Student: The target is the protein component of ribonuclease P from Rhodospirillales: MTDIGNKLQPVLRLKKRVQFLNVAANGQKVPTSSVVLQLLHRNDCEAGRVGFTVTKKVGNSVVRNRVKRRLRGVMQELAQKNSFQGIDMVMIGRKNTFEKPYQAIVKDFRWALYKAGVILNK

The starting binder is a nanobody: ELQLVESGGGLVQAGGSLTVSCAASGFTFSDSNMHWSRQAPGKERELVATINKYGKISYADTVKGRFTISRDNAKNTLYLQMNSLKPEDTAMYYCARVGNRRGSRLYWGQGTQVTVSG

This is the structural model for those sequences.
Amino acid sequence: MTDIGNKLQPVLRLKKRVQFLNVAANGQKVPTSSVVLQLLHRNDCEAGRVGFTVTKKVGNSVVRNRVKRRLRGVMQELAQKNSFQGIDMVMIGRKNTFEKPYQAIVKDFRWALYKAGVILNK
Amino acid sequence: ELQLVESGGGLVQAGGSLTVSCAASGFTFSDSNMHWSRQAPGKERELVATINKYGKISYADTVKGRFTISRDNAKNTLYLQMNSLKPEDTAMYYCARVGNRRGSRLYWGQGTQVTVSG
Repeated sequence: MTDIGNKLQPVLRLKKRVQFLNVAANGQKVPTSSVVLQLLHRNDCEAGRVGFTVTKKVGNSVVRNRVKRRLRGVMQELAQKNSFQGIDMVMIGRKNTFEKPYQAIVKDFRWALYKAGVILNK
Repeated sequence: ELQLVESGGGLVQAGGSLTVSCAASGFTFSDSNMHWSRQAPGKERELVATINKYGKISYADTVKGRFTISRDNAKNTLYLQMNSLKPEDTAMYYCARVGNRRGSRLYWGQGTQVTVSG
């Protein structure tokens, strides 16, 4: 029995500045109304990694923290059904991340992933 | 038009071997990063083996030492040689192209079924 077929690989966090810079420089950038996706296909079989960024122009620290929490929730929901092997990505919060209904953010993020070449399991 | 056509799947006994292949057209194969993935019924799609345009290879831990990915740029063909097959290798196997240019999309073939009995 293989565990690969029965369990999702975790999606890890990007932690180092150099990792964020690499995704920004070499990845695809897919903007949407509620989130900007930067995504790099590493072309390896290792776990996916995600980072979250919200610039100060979006709002104060309370607003920015809430935007990050909404993006983490969206990522967590998709990670329950998808593994994201071999992918580094950054979700960049926007003003609309705060303002749009949660379901609209999910829809935008799914579309951005599709445009960046990610196959989702539903 | 971009096409990826997998073939070579079938029924094989546990411990046996099988090679699947993927014929590519409609893009510059030699400039593309390619991979194999698989999906068993009711399970998520799993990345199995990768090969970049320079020939650098990576494998999932579950297949290391048993599977070999290769490419033939002259024939625009990607291969996956599968040895020491186990029932848990039963899945639809998909060839994919991963573009490394801005705007490039991931493309998948229709898949080829590999069934390991025993």

Where does it sit?

Tutor: It covers the target's strand residue His41 and the Asn43 to Cys45 loop, also reaching Gln28, Gly117 and Ile119. Numbering is sequential along each chain, not an antibody scheme. Every structure and outcome here is computed, with no assay behind it.

Student: Round one makes the binder substitution Asn33→Ser in CDR1, where the asparagine rests against target Asn43. What happens?

Tutor: It is predicted to weaken binding, and the nanobody has no reliable placement. Serine may be too short to keep that contact.

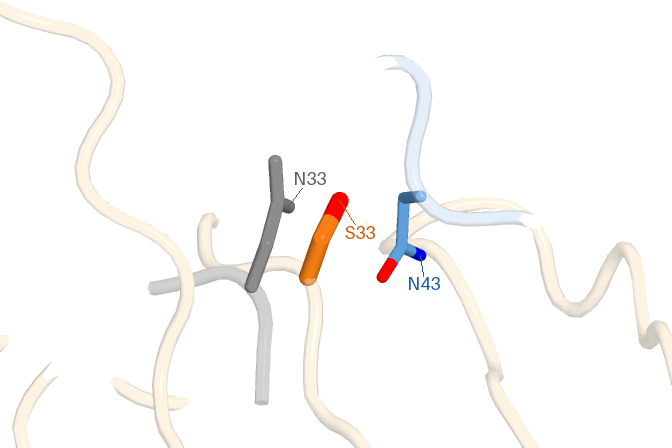
Asn33→Ser beside target Asn43, with the old side chain gray, the new one orange and target residues blue. Throughout, dashed lines are the polar contacts of just the one model drawn; some don't hold up in repeat predictions, and the text doesn't count them.

Student: Round two combines Asn33→Ser with Ile51→Leu and Asn52→Ile, at CDR2 positions grazing target Asn43, and Val98→Leu, in CDR3 against target His41.

Tutor: This is a poorer predicted binder than the start, with no dependable pose. The serine alone could account for that.

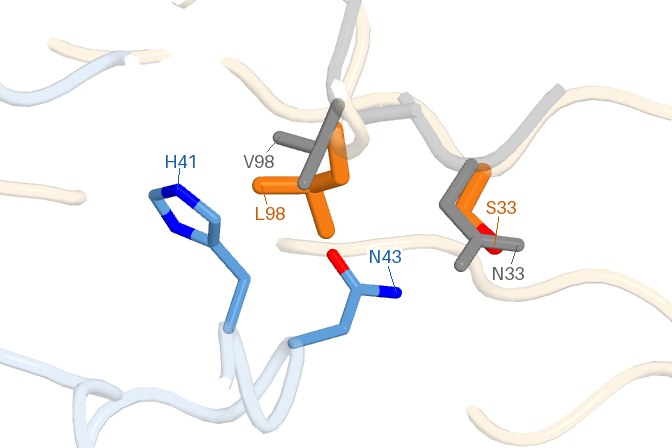
Val98→Leu and Asn33→Ser, overlaid on the earlier pose near target His41 and Asn43.

Student: Round three tries Ser32→Thr, Tyr54→Asp, Ser58→Ala and Arg101→Ser. Binder Ser58 touches target Asp44 and hydrogen-bonds to the target's Cys45 backbone. Binder Arg101 brushes target Gln28, and the others lack steady contacts.

Tutor: The set is predicted to be deleterious, and its contacts are uncertain. Alanine lacks serine's hydroxyl, a plausible cost, though not isolated here.

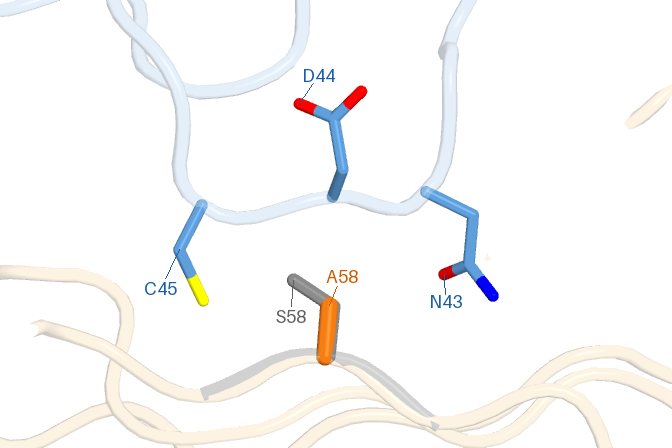
Ser58→Ala, overlaid on the earlier pose near target Asn43, Asp44 and Cys45.

Student: What about Thr50→His in round four? This CDR2 threonine lies against target Asn43 and Asp44, hydrogen-bonding to the former's backbone.

Tutor: The variant is less likely to bind, by the model, and finds no convincing position. A bulky ring probably cannot replace a small hydroxyl so near the target backbone.

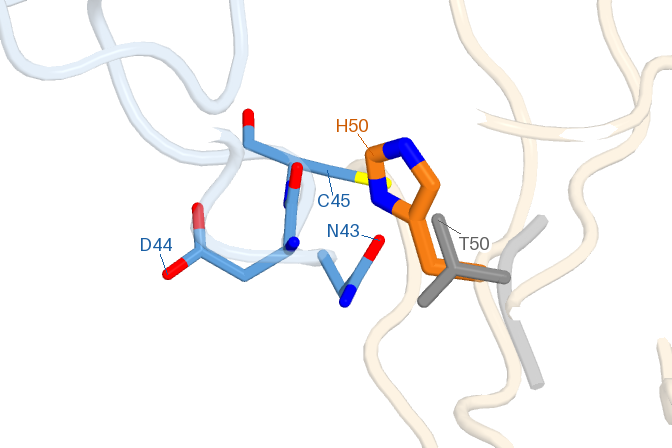
Thr50→His beside target Asn43, Asp44 and Cys45.

Student: Round five alters CDR3 with Val98→Ile, Arg102→Lys, Gly103→Tyr and Leu106→Ile. The valine meets target His41 and the leucine target Gly117, while the middle pair skim target Gly27 to Lys29.

Tutor: Together they are predicted to diminish binding. No trustworthy pose emerges, so contacts cannot single out a cause.

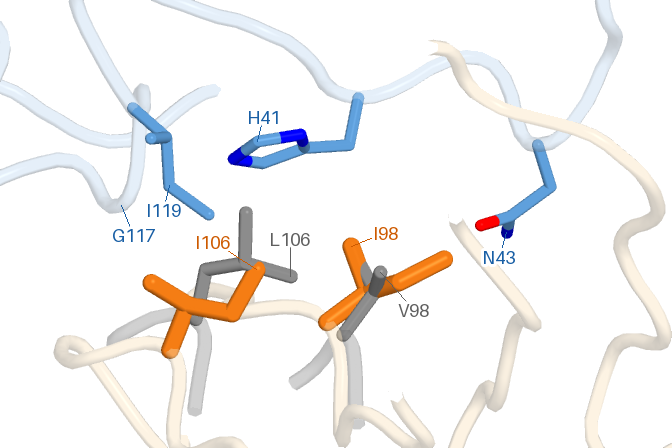
Leu106→Ile and Val98→Ile with target His41, Asn43, Gly117 and Ile119.

Student: Round six is Ser104→Lys, where the binder's backbone hydrogen-bonds to target Gln28.

Tutor: That is predicted to weaken binding, so the start remains the incumbent, the best design so far. The placement is unclear, but a long, charged side chain may not fit there.

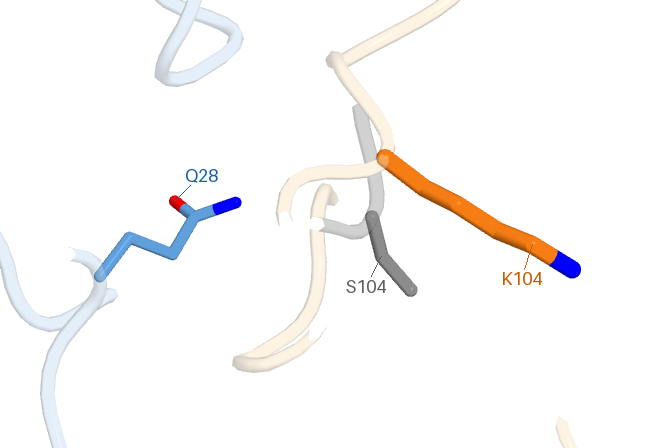
Ser104→Lys beside target Gln28.

Student: Round seven takes Leu106→Ile alone, at the contact with target Gly117.

Tutor: It is predicted to strengthen binding, and the variant becomes the incumbent. Isoleucine keeps target Gly117 and adds target His41, while binder Met34 gains a backbone hydrogen bond to target Asn43. Branching nearer the backbone seems to suit this surface.

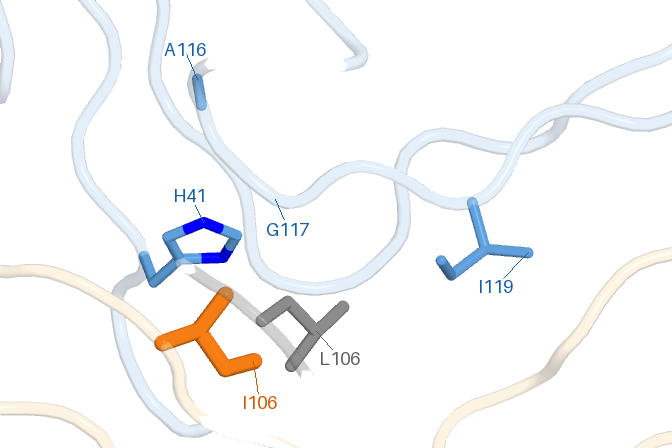
Leu106→Ile among target His41, Ala116, Gly117 and Ile119.

Student: Round eight adds Ile51→Leu, Ser58→Arg, Tyr59→Arg and Gly103→Leu. The isoleucine's backbone now hydrogen-bonds to target Asn43, and the serine to the target's Cys45 backbone. The tyrosine grazes that cysteine, and the glycine skims target Asn26 to Gln28.

Tutor: This is a far poorer predicted binder than the incumbent, without a settled pose. Enlarging two small residues may crowd the interface.

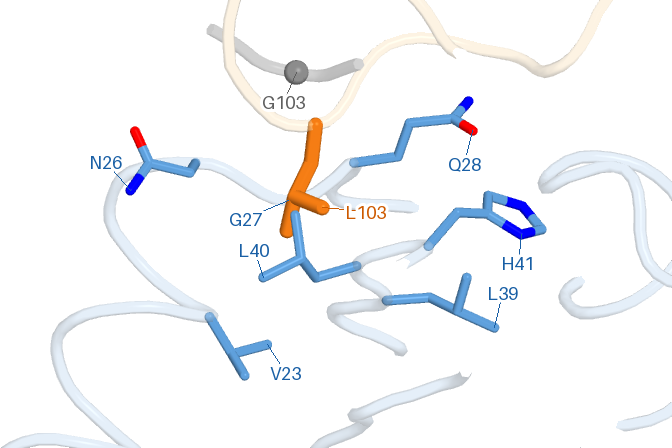
Gly103→Leu, overlaid on the earlier pose near target Asn26 to Gln28 and Leu39 to His41.

Student: Round nine makes only Ser58→Asn, at that hydrogen bond to target Cys45.

Tutor: It is predicted to be strongly deleterious. No new contacts can be trusted, but polarity alone seems insufficient, and serine's short reach may matter.

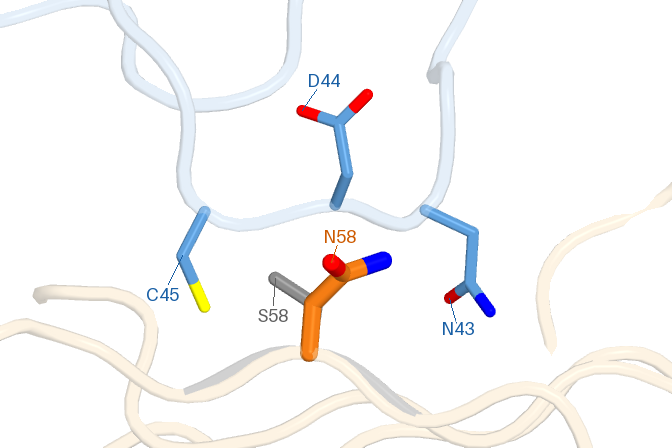
Ser58→Asn, overlaid on the earlier pose beside target Asn43, Asp44 and Cys45.

Student: And Asn52→Tyr in round ten? The asparagine only brushes target Asn43.

Tutor: The variant is much less likely to bind, by the model, and cannot be placed reliably. Even a light contact may leave no room for an aromatic ring.

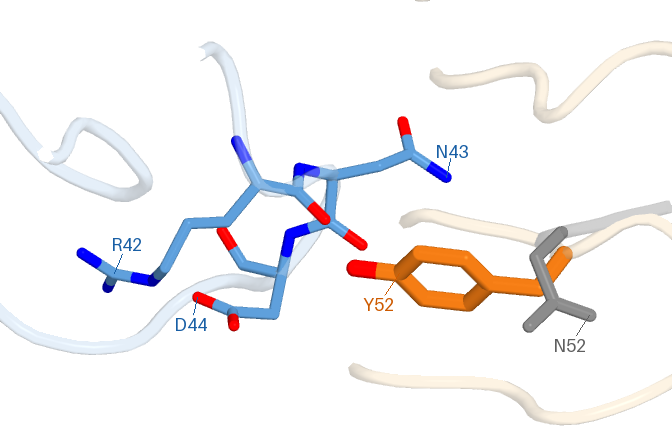
Asn52→Tyr, overlaid on the earlier pose near target Arg42, Asn43 and Asp44.

Student: Round eleven brings Tyr54→Gly, Val98→Ile, Gly99→Glu and Arg102→Lys. The valine contacts target His41, the arginine grazes target Ala25 and Asn26, and the others have no steady partner.

Tutor: These are predicted to boost binding greatly, and all four enter the incumbent. Binder Ile98 spans target His41 and Asn43, and binder His35 and Asn52 gain hydrogen bonds to that asparagine. The other three new residues make no steady contact. Fuller packing by isoleucine may help, but no substitution can take sole credit.

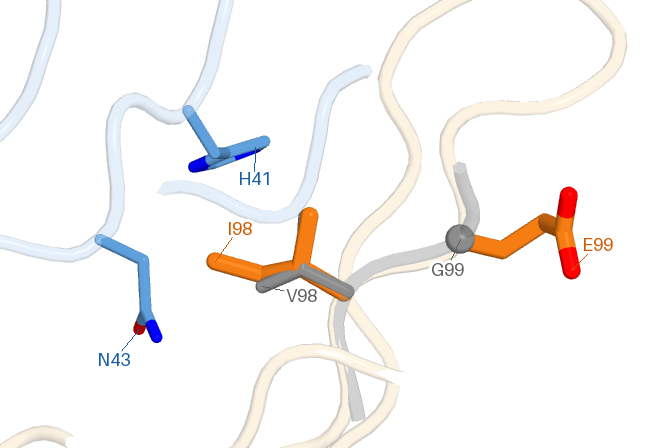
Val98→Ile and Gly99→Glu with target His41 and Asn43.

Student: Round twelve tries Ile98→Phe, against those same two target residues.

Tutor: It is predicted to weaken binding sharply. Phenylalanine still touches both, and binder Ser58 gains contact with target Asp44. However, binder Asn33 and Met34 lose their contacts with target Asn43, and binder Ser104 loses a backbone hydrogen bond to target Asn26. The ring probably wedges its neighbours away.

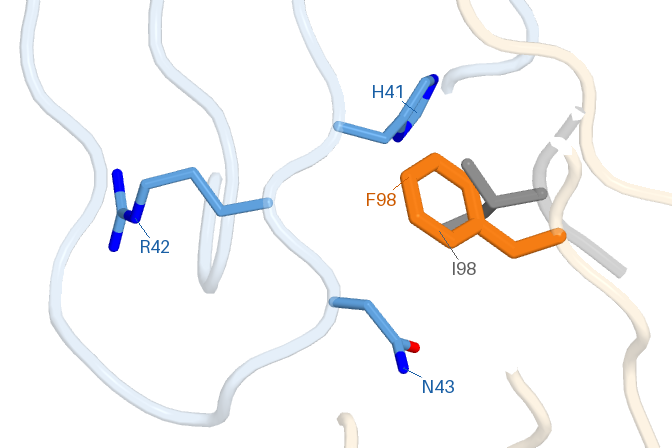
Ile98→Phe beside target His41, Arg42 and Asn43.

Student: Round thirteen combines Asn33→Thr, Tyr59→Arg, Ser104→Thr and Ile106→Val. The asparagine meets target Asn43, the tyrosine grazes target Cys45, and the isoleucine contacts target His41 and Gly117. The serine lies against target Leu40 and hydrogen-bonds to the target backbone at Asn26 and His41.

Tutor: The result is a much poorer predicted binder, with no clear pose. Threonine might crowd position 104, or valine underfill 106, but the effects are inseparable.

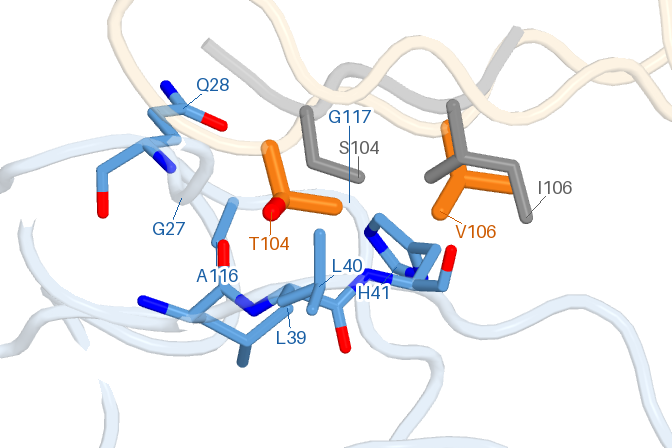
Ser104→Thr and Ile106→Val, overlaid on the earlier pose near target Leu40, His41 and Gly117.

Student: Round fourteen reverses a charge with Arg105→Asp. The arginine rests against target Gln28.

Tutor: This is predicted to diminish binding greatly. Aspartate has no steady partner and the pose shifts. Binder Ser58 gains contact with target Asp44, but hydrogen bonds vanish from binder Met34 and His35 to target Asn43, and from binder Glu44 to target Ser83. Arginine's reach may steady the pose, though length and charge change together.

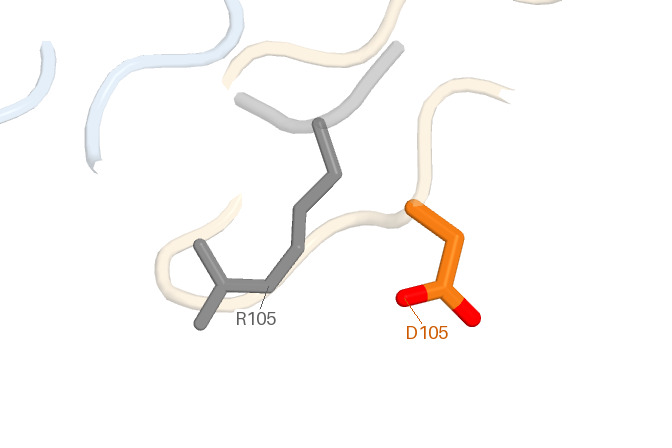
Arg105→Asp, with the old binder overlaid on the new pose and no target residue near enough to draw.

Student: Round fifteen tries Lys53→Asp, Ser58→Ala, Ile98→Val and Ile106→Leu. The lysine has no steady contact, the serine now just skims target Asp44 and Cys45, and both isoleucines touch target His41.

Tutor: The combination is predicted to be highly deleterious, and its placement is unresolved. Reverting both isoleucines plausibly loosens the packing around that histidine.

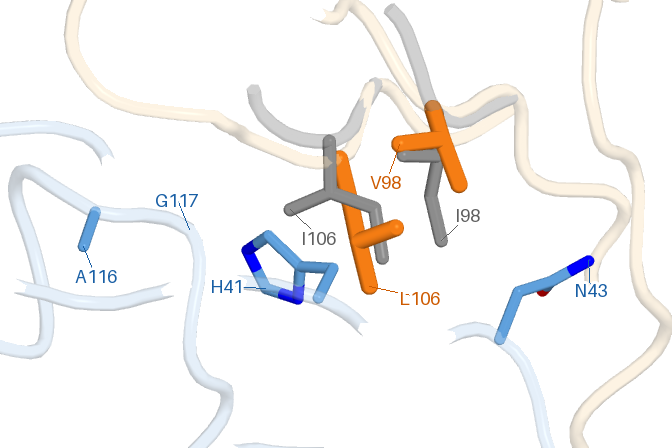
Ile106→Leu and Ile98→Val, overlaid on the earlier pose near target His41, Asn43 and Gly117.

Student: Round sixteen makes Thr50→Asn, Ile98→Thr, Ser104→Asn and Arg105→Asn. The first two old residues meet target Asn43, the serine target Asn26, Leu40 and His41, and the arginine target Gln28.

Tutor: By the model, this variant is far less likely to bind, and no credible pose appears. These polar replacements probably cannot reproduce the earlier packing and hydrogen-bond geometry.

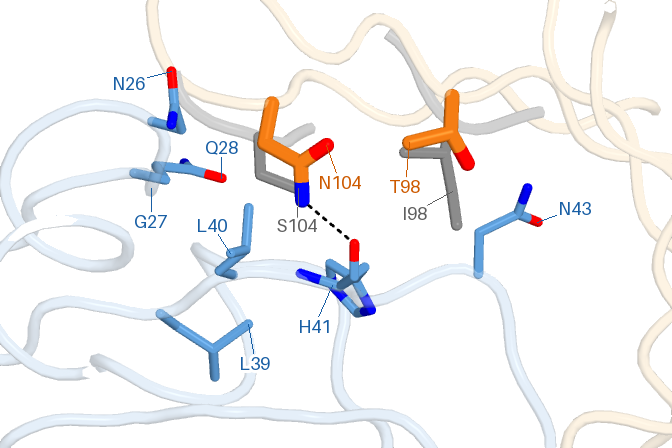
Ser104→Asn and Ile98→Thr near target Asn26, Leu40, His41 and Asn43.

Student: Which design is best overall?

Tutor: The round eleven design, carrying Tyr54→Gly, Val98→Ile, Gly99→Glu, Arg102→Lys and Leu106→Ile. It is a far better predicted binder than the start, with an interface modelled at moderate confidence: ELQLVESGGGLVQAGGSLTVSCAASGFTFSDSNMHWSRQAPGKERELVATINKGGKISYADTVKGRFTISRDNAKNTLYLQMNSLKPEDTAMYYCARIENRKGSRIYWGQGTQVTVSG

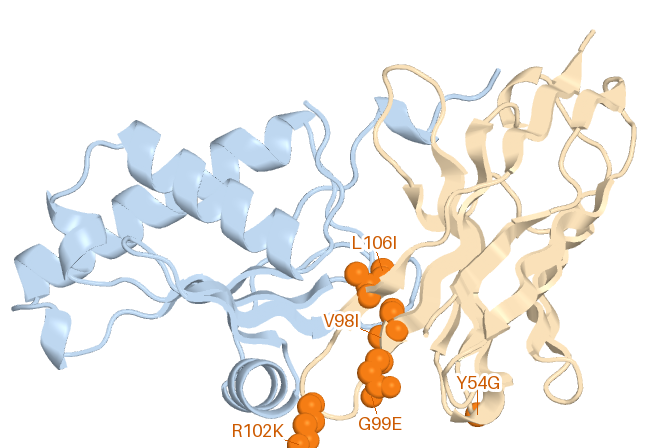
The final complex, with the target pale blue, the binder pale orange and side chains that differ from the start as orange spheres.

Student: So what does this target want from a binder?

Tutor: The predictions favor medium-sized, branched hydrophobic residues against target His41: isoleucine at binder position 106 and, with less direct support, at 98. Around target Asn43 they favor the binder's polar Asn33, His35, Thr50 and Asn52. They also favor small serines at binder positions 58 and 104, and a long arginine at 105 beside target Gln28. Framework residues, including Glu44, Leu47 and Trp108, extend the interface but are never varied.

In the binder, the predictions argue against rings at 50, 52 or 98, serine at 33, larger residues at 58 or 104, and aspartate at 105.